Engineer: The binder covers a patch of strands and loops with a hydrophobic, tyrosine-rich center and a group of arginines to one side. The target is a DUF1801 domain-containing protein from Nocardioidaceae.

Target sequence: MAAGTTAPTGASVDDFVTRLVDPQQREDCRRLIALMSRISGHPPVMWGPSIIGFDTYHYRYESGREGDMCTLGFAPRNRDLAIYFVNGLSLYAHELENLGPHRAAKTCLYVRRLDGVDLDVLTRMLTHAYADITARHGQLGRAE

Starting minibinder, 65 residues: DLVEELASMSDSELKQSLPDIKQEFFDQNVSDDVSESEKEELAADVDDDELFFQIQMILIFIFHQ

Folding the sequences together gives this model.
């Protein structure tokens, strides 16, 4: 299979989650799906072979490069859940201090297990991120 | 600068470059609080499709705010 793009696919999210070998990973995925579906009001959709996304926005750079991106999303990895914050994790420095064990990048939060983090803190981060990303990208472009 | 190089690439060029840039991408974009060995673990655990996705998010974050 060719390398994926940032685009929705027709693949089944339930099939993807069901085939994950680690039952703790399956449980964490279903918990994040429930959380992000509730926050966004959108169902989970596969974006490429391993990314689960919620809602869509269109982006366009000055260079003319453009595409679609999910507004919220995550990917189960072998050791971590990768949780995406396209608006930047620097906005959540105080929340991160209270979240529990994690590793952070500019737009990606890595947690080993959801049981290890404070879900109320994570919910607040994701709720703000969804609203913030929607407001930013609603002004410059829109998902259909 | 790695981000400027990535921003100048077409999607096709970026996909071809993924194996060559993976470690540098994680070295530059994961917090300095994370050890070098943990950054190597994070890089080893990502496939090309997810890496492309994460690179795209960085570009959106930097250039489409």

How do they meet?

Analyst: The binder's fourth helix lays Phe53, Met57 and Ile60 across target Met69 and its neighbors, while Glu38, Glu41 and Asp45 in its third helix pair with the arginines. Every structure and outcome here is a computed prediction, with no laboratory measurement behind it. Each trial starts from the best design so far, the template.

Engineer: What comes of Asn29His in the second helix, together with Phe53Leu?

Analyst: The pair is predicted to be harmful, so the template stays. Binder His29 keeps the backbone hydrogen bond with target Lys106 but loses the side-chain one. The leucine still touches target Ile51, Met69 and Tyr84, but no longer Thr6 or Cys70. Either swap could be responsible.

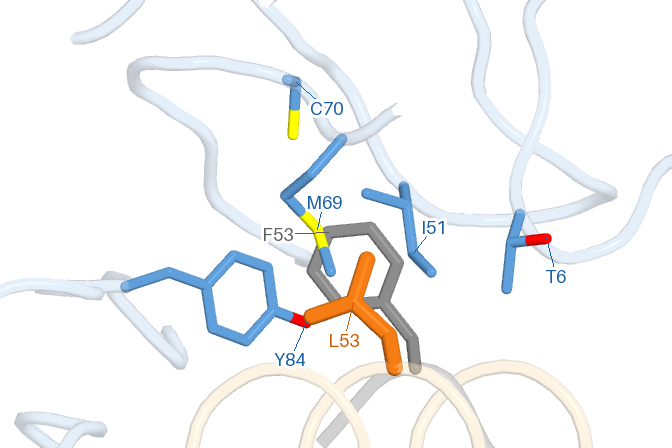
Phe53Leu, with the old side chain gray, the new one orange, and target Thr6, Ile51, Met69, Cys70 and Tyr84 blue. These views use one predicted model apiece and draw its polar contacts as dashes; the discussion ignores those that don't recur across predictions.

Engineer: And Ile58Trp, in the fourth helix?

Analyst: This is a better predicted binder and becomes the template. Isoleucine rests against target Lys106 and Thr107, tryptophan against Lys106 alone, and binder Gln28 and Asn29 each give up a hydrogen bond to that lysine. A broad aromatic ring may suit the long lysine side chain, though the contacts alone don't explain the gain.

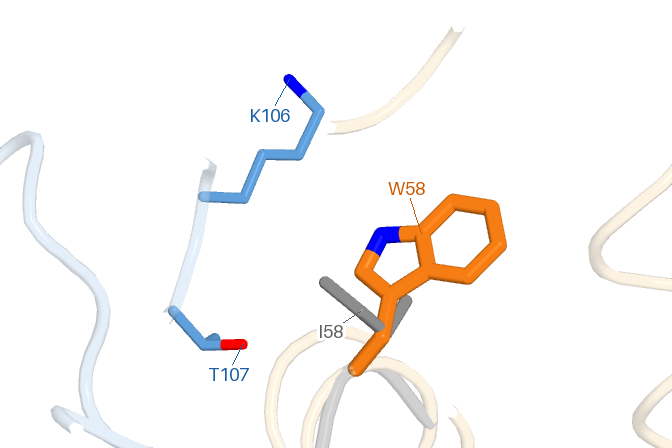
Ile58Trp beside target Lys106 and Thr107.

Engineer: What does Glu38Trp do in the third helix?

Analyst: The design is far less likely to bind, by the model. A salt bridge with target Arg103 gives way to packing against Arg103, Ala104 and Tyr110. Binder Ser31 also loses its backbone hydrogen bond with target Ala104, and binder Val34 leaves Arg103. Besides removing a charge pair, the bulky ring probably displaces the neighboring binder loop.

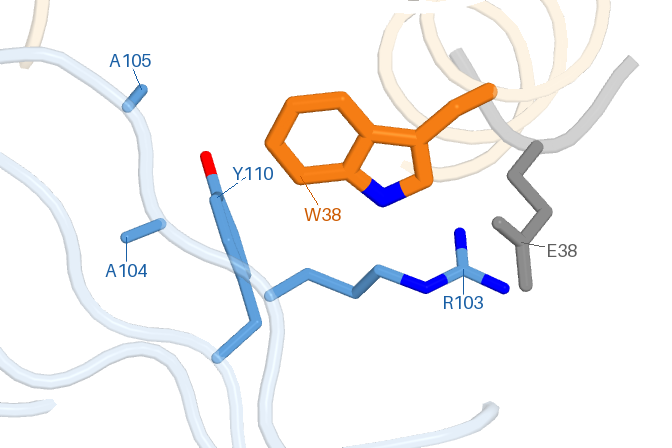
Glu38Trp with target Arg103, Ala104, Ala105 and Tyr110.

Engineer: How about Ser12Glu, in the second helix?

Analyst: It is predicted to be harmless, but brings no gain and isn't kept. Neither side chain has a lasting contact with the target, so the added charge presumably has nothing to act on.

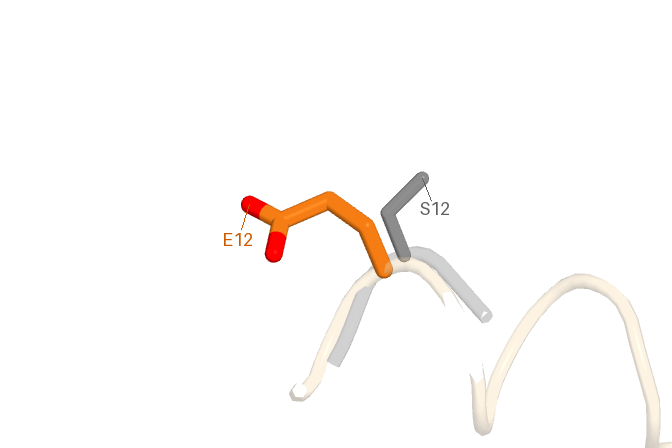
Ser12Glu, with no target residue near enough to draw.

Engineer: Suppose Ala7Leu in the first helix comes with Phe53Trp.

Analyst: That combination is computed to be unfavorable. Binder position 7 only grazes target Arg65 either way. The tryptophan retains target Thr6, Trp47, Ile51 and Met69 but loses Cys70 and Tyr84. The larger ring may sit differently in this hydrophobic patch, although its effect can't be separated from the leucine's.

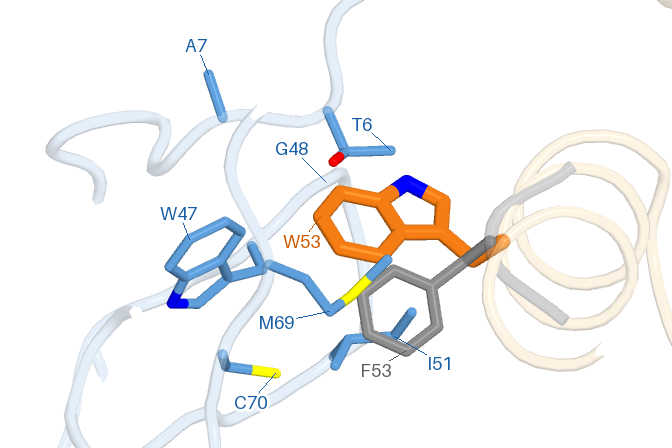
Phe53Trp among target Thr6, Trp47, Ile51, Met69 and Cys70.

Engineer: And Phe53Val by itself?

Analyst: It is about as likely to bind, by the model, and phenylalanine stays. Valine reaches only target Ile51 and Met69, while binder Glu50 picks up target Ser50 and Ile51, which may compensate. An aromatic ring therefore seems optional here, and reduced packing alone is a weak explanation for the leucine and tryptophan trials.

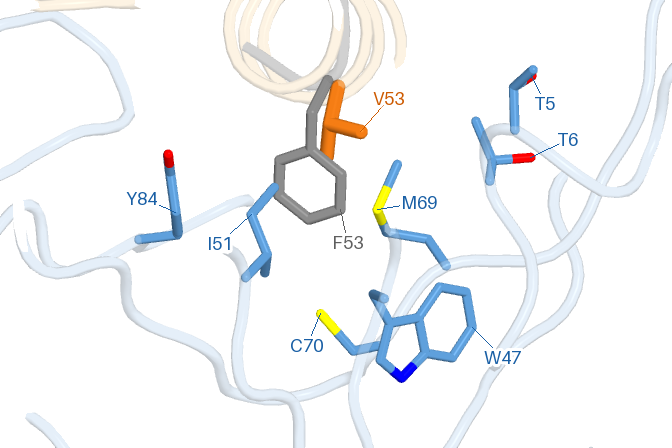
Phe53Val with target Thr6, Trp47, Ile51, Met69, Cys70 and Tyr84.

Engineer: What about Gln28Asp in the second helix plus Asp49Ser in the fourth?

Analyst: The result is a poorer predicted binder. Binder position 28 remains at the fringe of target Lys106, and position 49 still lies against target Pro49, so the direct contacts explain little. Binder Asp45 loses its salt bridge with target Arg77, but that also happens with the tolerated Phe53Val.

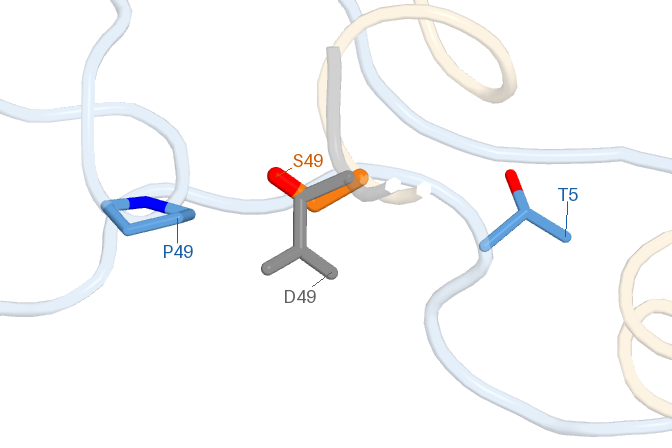
Asp49Ser near target Thr5 and Pro49.

Engineer: How does Phe61Tyr fare, further along the fourth helix?

Analyst: It is computed to be neutral, leaving the template as it is. Both rings lie against target loop residues Asn87, Gly88, Lys106 and Thr107. The added hydroxyl gains no hydrogen bond, so it appears to fit without contributing.

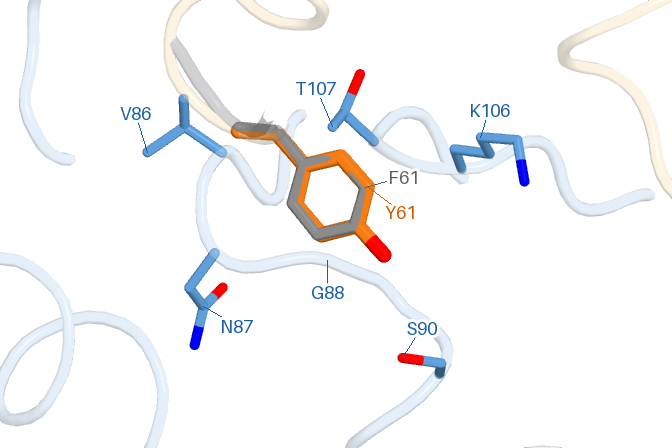
Phe61Tyr beside target Asn87, Gly88, Lys106 and Thr107.

Engineer: What of Val46Thr, in the loop before the fourth helix, with Gln56His inside that helix?

Analyst: Together they are predicted to be helpful, and both join Trp58 in the template. Valine simply leans on target Arg77, whereas threonine, similar in shape but carrying a hydroxyl, hydrogen-bonds to it. The histidine keeps glutamine's contact with target Thr6 but drops its hydrogen bond to Tyr59. Binder Asp45 meanwhile moves its salt bridge from target Arg77 to Arg79. A polar partner plausibly suits the arginine, but neither swap is isolated.

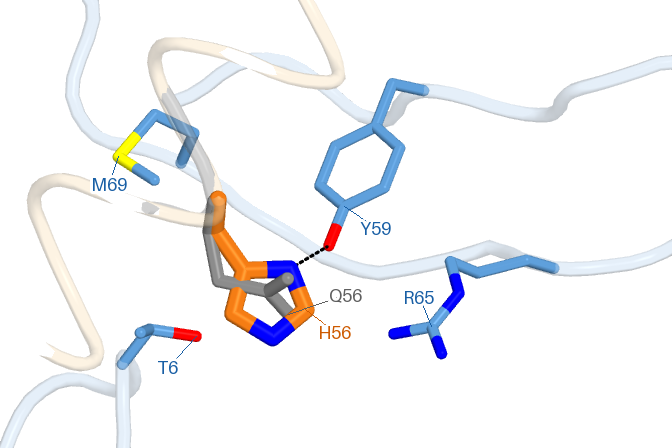
Gln56His with target Thr6, Tyr59, Arg65 and Met69.

Engineer: And Leu42Ile in the third helix, paired with Phe61Leu?

Analyst: This is an equally good predicted binder, roughly, and isn't adopted. Binder Ile42 preserves the backbone hydrogen bond to target Arg77 and the packing against Arg103 and Tyr110. Binder Leu61 lets go of target Lys106 but holds Asn87, Gly88 and Thr107. Both sites seem to accept a related hydrophobic side chain.

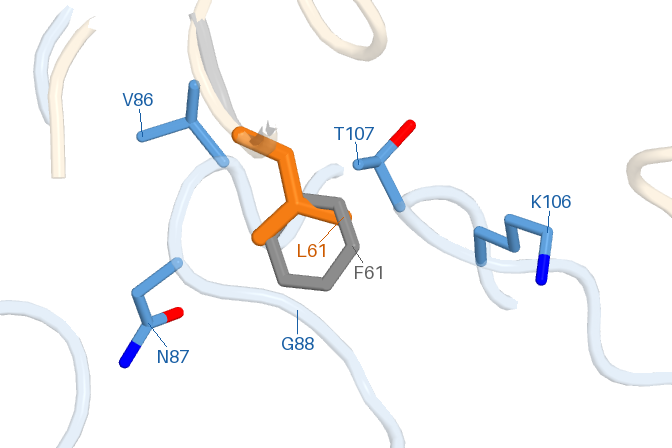
Phe61Leu beside target Asn87, Gly88, Lys106 and Thr107.

Engineer: What happens with Gln65Asn, at the binder's C-terminus?

Analyst: The swap is computed to be unfavorable. Glutamine only brushes target Asn87 and Arg136, while the shorter asparagine forms a hydrogen bond to Arg136. That leaves the decline unexplained, and shows that a new hydrogen bond needn't improve a prediction.

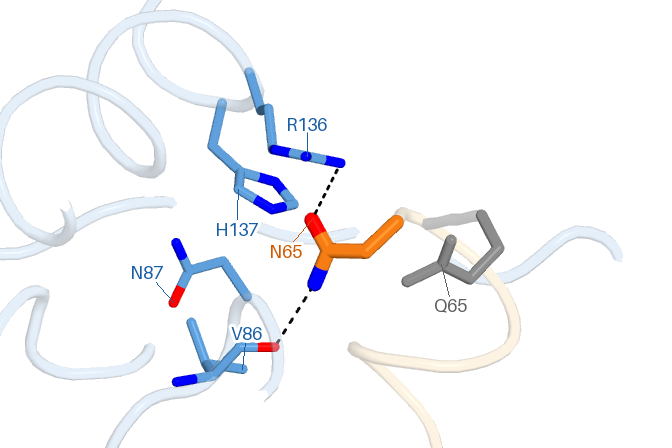
Gln65Asn near target Val86, Asn87, Arg136 and His137.

Engineer: And Ile60Phe, in the fourth helix?

Analyst: It makes a far poorer predicted binder. Isoleucine nests among target Tyr57, Tyr59, Tyr61, Met69 and Val86. Phenylalanine loses Tyr61 and Met69 from that group and reaches target Leu140 instead. The pocket probably suits a compact, branched side chain better than a long, flat one, even though both are hydrophobic.

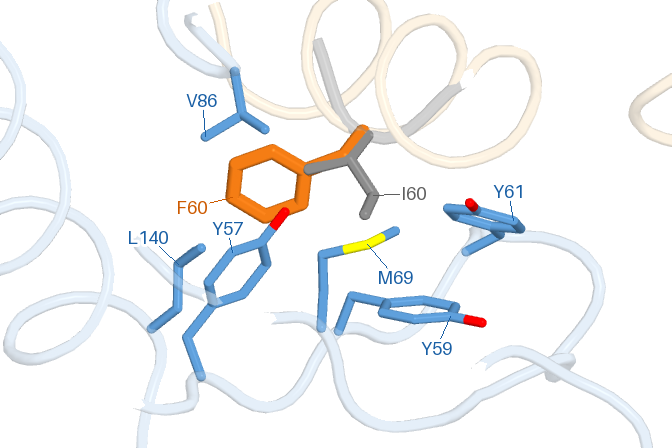
Ile60Phe among target Tyr57, Tyr59, Tyr61, Met69, Val86 and Leu140.

Engineer: What does Ser31Trp do, in the loop after the second helix?

Analyst: It is predicted to be harmless, no more, and serine stays. The backbone hydrogen bond with target Ala104 survives. Tryptophan adds packing against target Leu89, Ser90, Leu96, Ala104 and Ala105, plus a hydrogen bond to the Ala105 backbone. Since all that changes little, the backbone pairing may be what matters here.

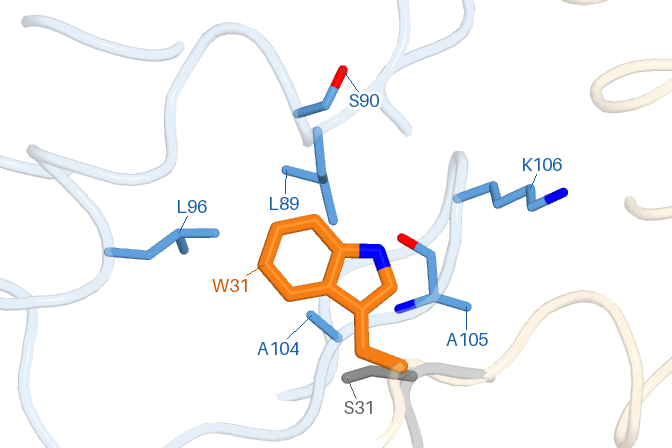
Ser31Trp with target Leu89, Ser90, Leu96, Ala104 and Ala105.

Engineer: How about Glu50Ser, early in the fourth helix?

Analyst: By the model, the design is about as likely to bind, so the template holds. Glutamate makes a salt bridge with target Arg77 and a hydrogen bond to Tyr84, and serine makes neither. Binder Asp45 gains hydrogen bonds to target Asn78, which may offset the loss, or the glutamate's bonds may be worth little.

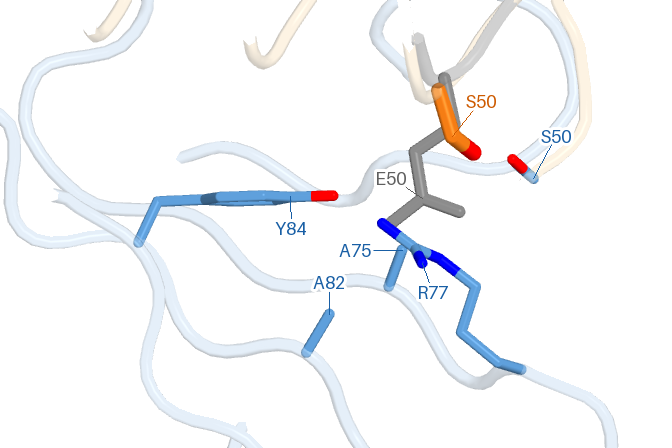
Glu50Ser near target Ser50, Arg77 and Tyr84.

Engineer: And Gln54Ser with Phe61Leu, both in the fourth helix?

Analyst: That pair is predicted to be harmful. Glutamine touches target Cys108 and hydrogen-bonds to Tyr110, while serine just skims target Tyr84 and Thr107. The leucine again loses target Lys106. Because Phe61Leu is tolerated alongside Leu42Ile, suspicion falls on the shortened side chain at 54, though it isn't tested alone.

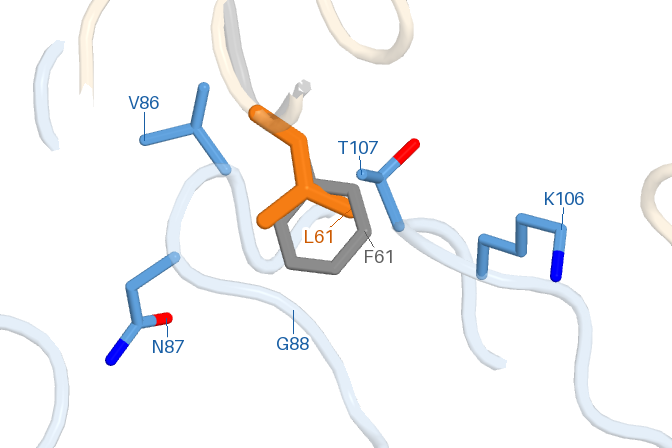
Phe61Leu with target Val86, Asn87, Gly88, Lys106 and Thr107.

Engineer: What follows from Gln23Lys in the second helix plus Asp49Ala?

Analyst: They are computed to be neutral and aren't carried forward. Binder position 23 has no settled contact with the target in either form. Alanine loses aspartate's hydrogen bond to the backbone of target Gly4 but still meets Pro49, suggesting that the acid at binder position 49 is dispensable.

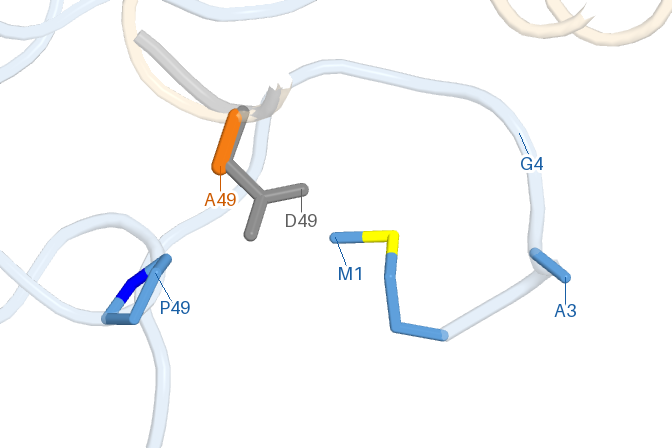
Asp49Ala near target Met1, Ala3, Gly4 and Pro49.

Engineer: And Val30Phe, in the loop after the second helix?

Analyst: The design is less likely to bind, by the model. Valine hardly reaches target Ala104 and Ala105, whereas phenylalanine presses on both and on Tyr110. However, binder Ser31 loses its backbone bond with target Ala104, and binder Val34 leaves target Arg103. Glu38Trp brings the same losses, so bulk at either position probably pries this loop away.

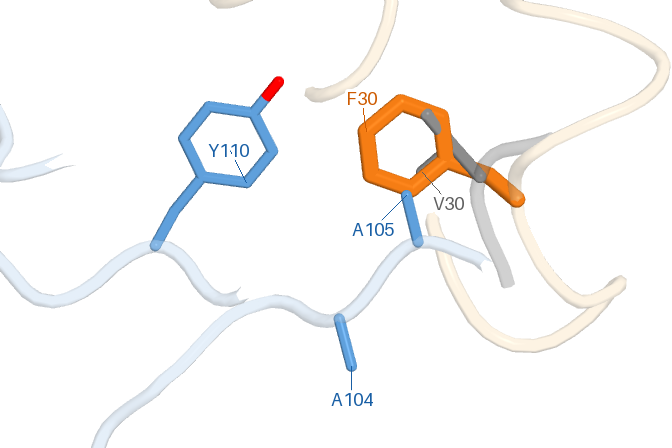
Val30Phe beside target Ala104, Ala105 and Tyr110.

Engineer: What about Gln28Glu with Thr46Val?

Analyst: Together they give a poorer predicted binder. Binder position 28 still makes only glancing contact with target Lys106, and returning to valine trades the hydrogen bond to target Arg77 for simple packing. That fits a useful role for threonine. Yet both trials placing an acid at 28 fare worse, so the blame remains unsettled.

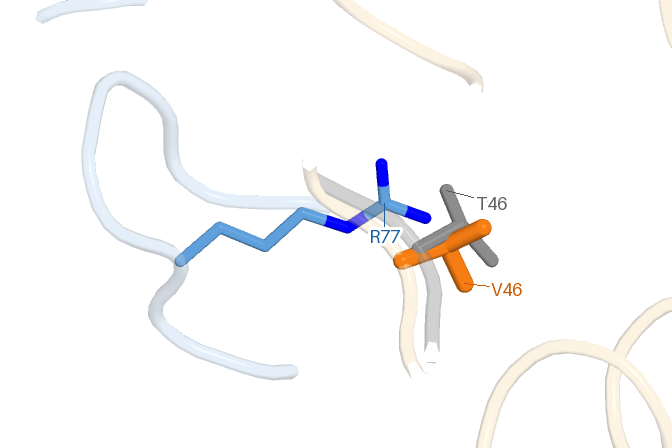
Thr46Val beside target Arg77.

Engineer: How does His64Tyr fare, at the end of the fourth helix?

Analyst: It is computed to be unfavorable. Histidine lies against target Arg136 and Leu140. Tyrosine keeps Leu140 and hydrogen-bonds to the backbone of target Arg60, while its own backbone bonds to Arg136. It no longer packs against Arg136, perhaps because the longer ring fits less well along that target helix.

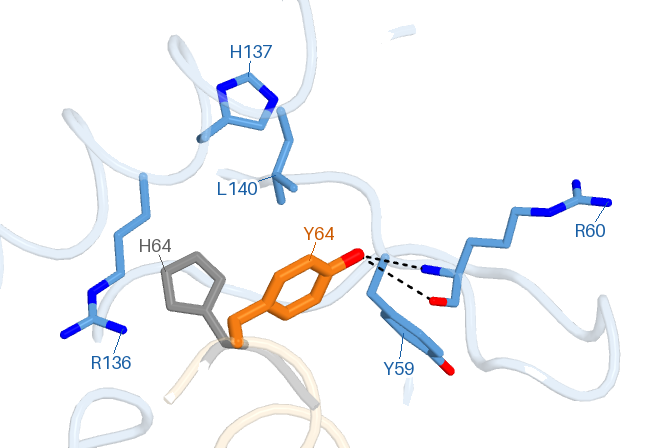
His64Tyr with target Tyr59, Arg60, Arg136, His137 and Leu140.

Engineer: Which design comes out best overall?

Analyst: The template carrying Val46Thr, Gln56His and Ile58Trp. It is a far better predicted binder than the starting design, and its interface is modelled with confidence.

Final sequence: DLVEELASMSDSELKQSLPDIKQEFFDQNVSDDVSESEKEELAADTDDDELFFQIHMWLIFIFHQ

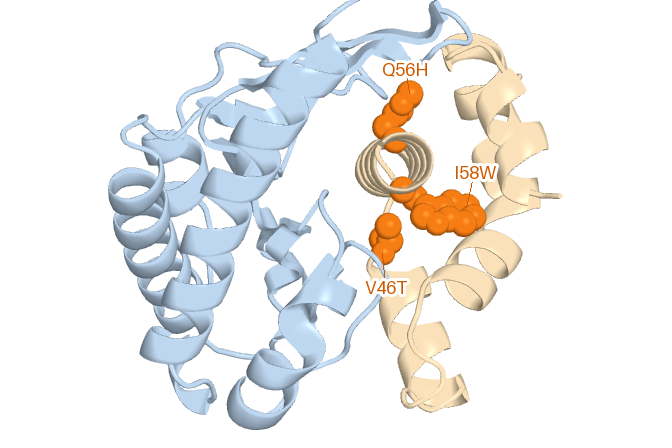
The final complex, with the target pale blue, the binder pale orange, and side chains that differ from the start as orange spheres.

Engineer: So what does this target want from a binder?

Analyst: The predictions favor a hydrophobic helix face, with binder Phe53, Met57 and Ile60 over target Met69 and the surrounding tyrosines. Position 60 strongly prefers isoleucine to phenylalanine, while 53 accepts valine and 61 accepts tyrosine or, apparently, leucine. Tryptophan is favored at 58, histidine at 64 and glutamine at 65, and probably glutamine at 54, where it reaches target Tyr110.

Along the arginines, the favored design offers acidic and polar partners: binder Glu38 for target Arg103, binder Glu41 and Asp45 for target Arg79, and binder Thr46 for target Arg77, with the threonine's benefit seen only alongside binder His56. The binder's acids at 49 and 50 look replaceable.

The predictions argue against large rings at binder positions 30, 38 and 60, and tentatively against an acid at 28. They also favor keeping the backbone pairing between binder position 31 and target Ala104, since both swaps that break it fare worse despite their added packing.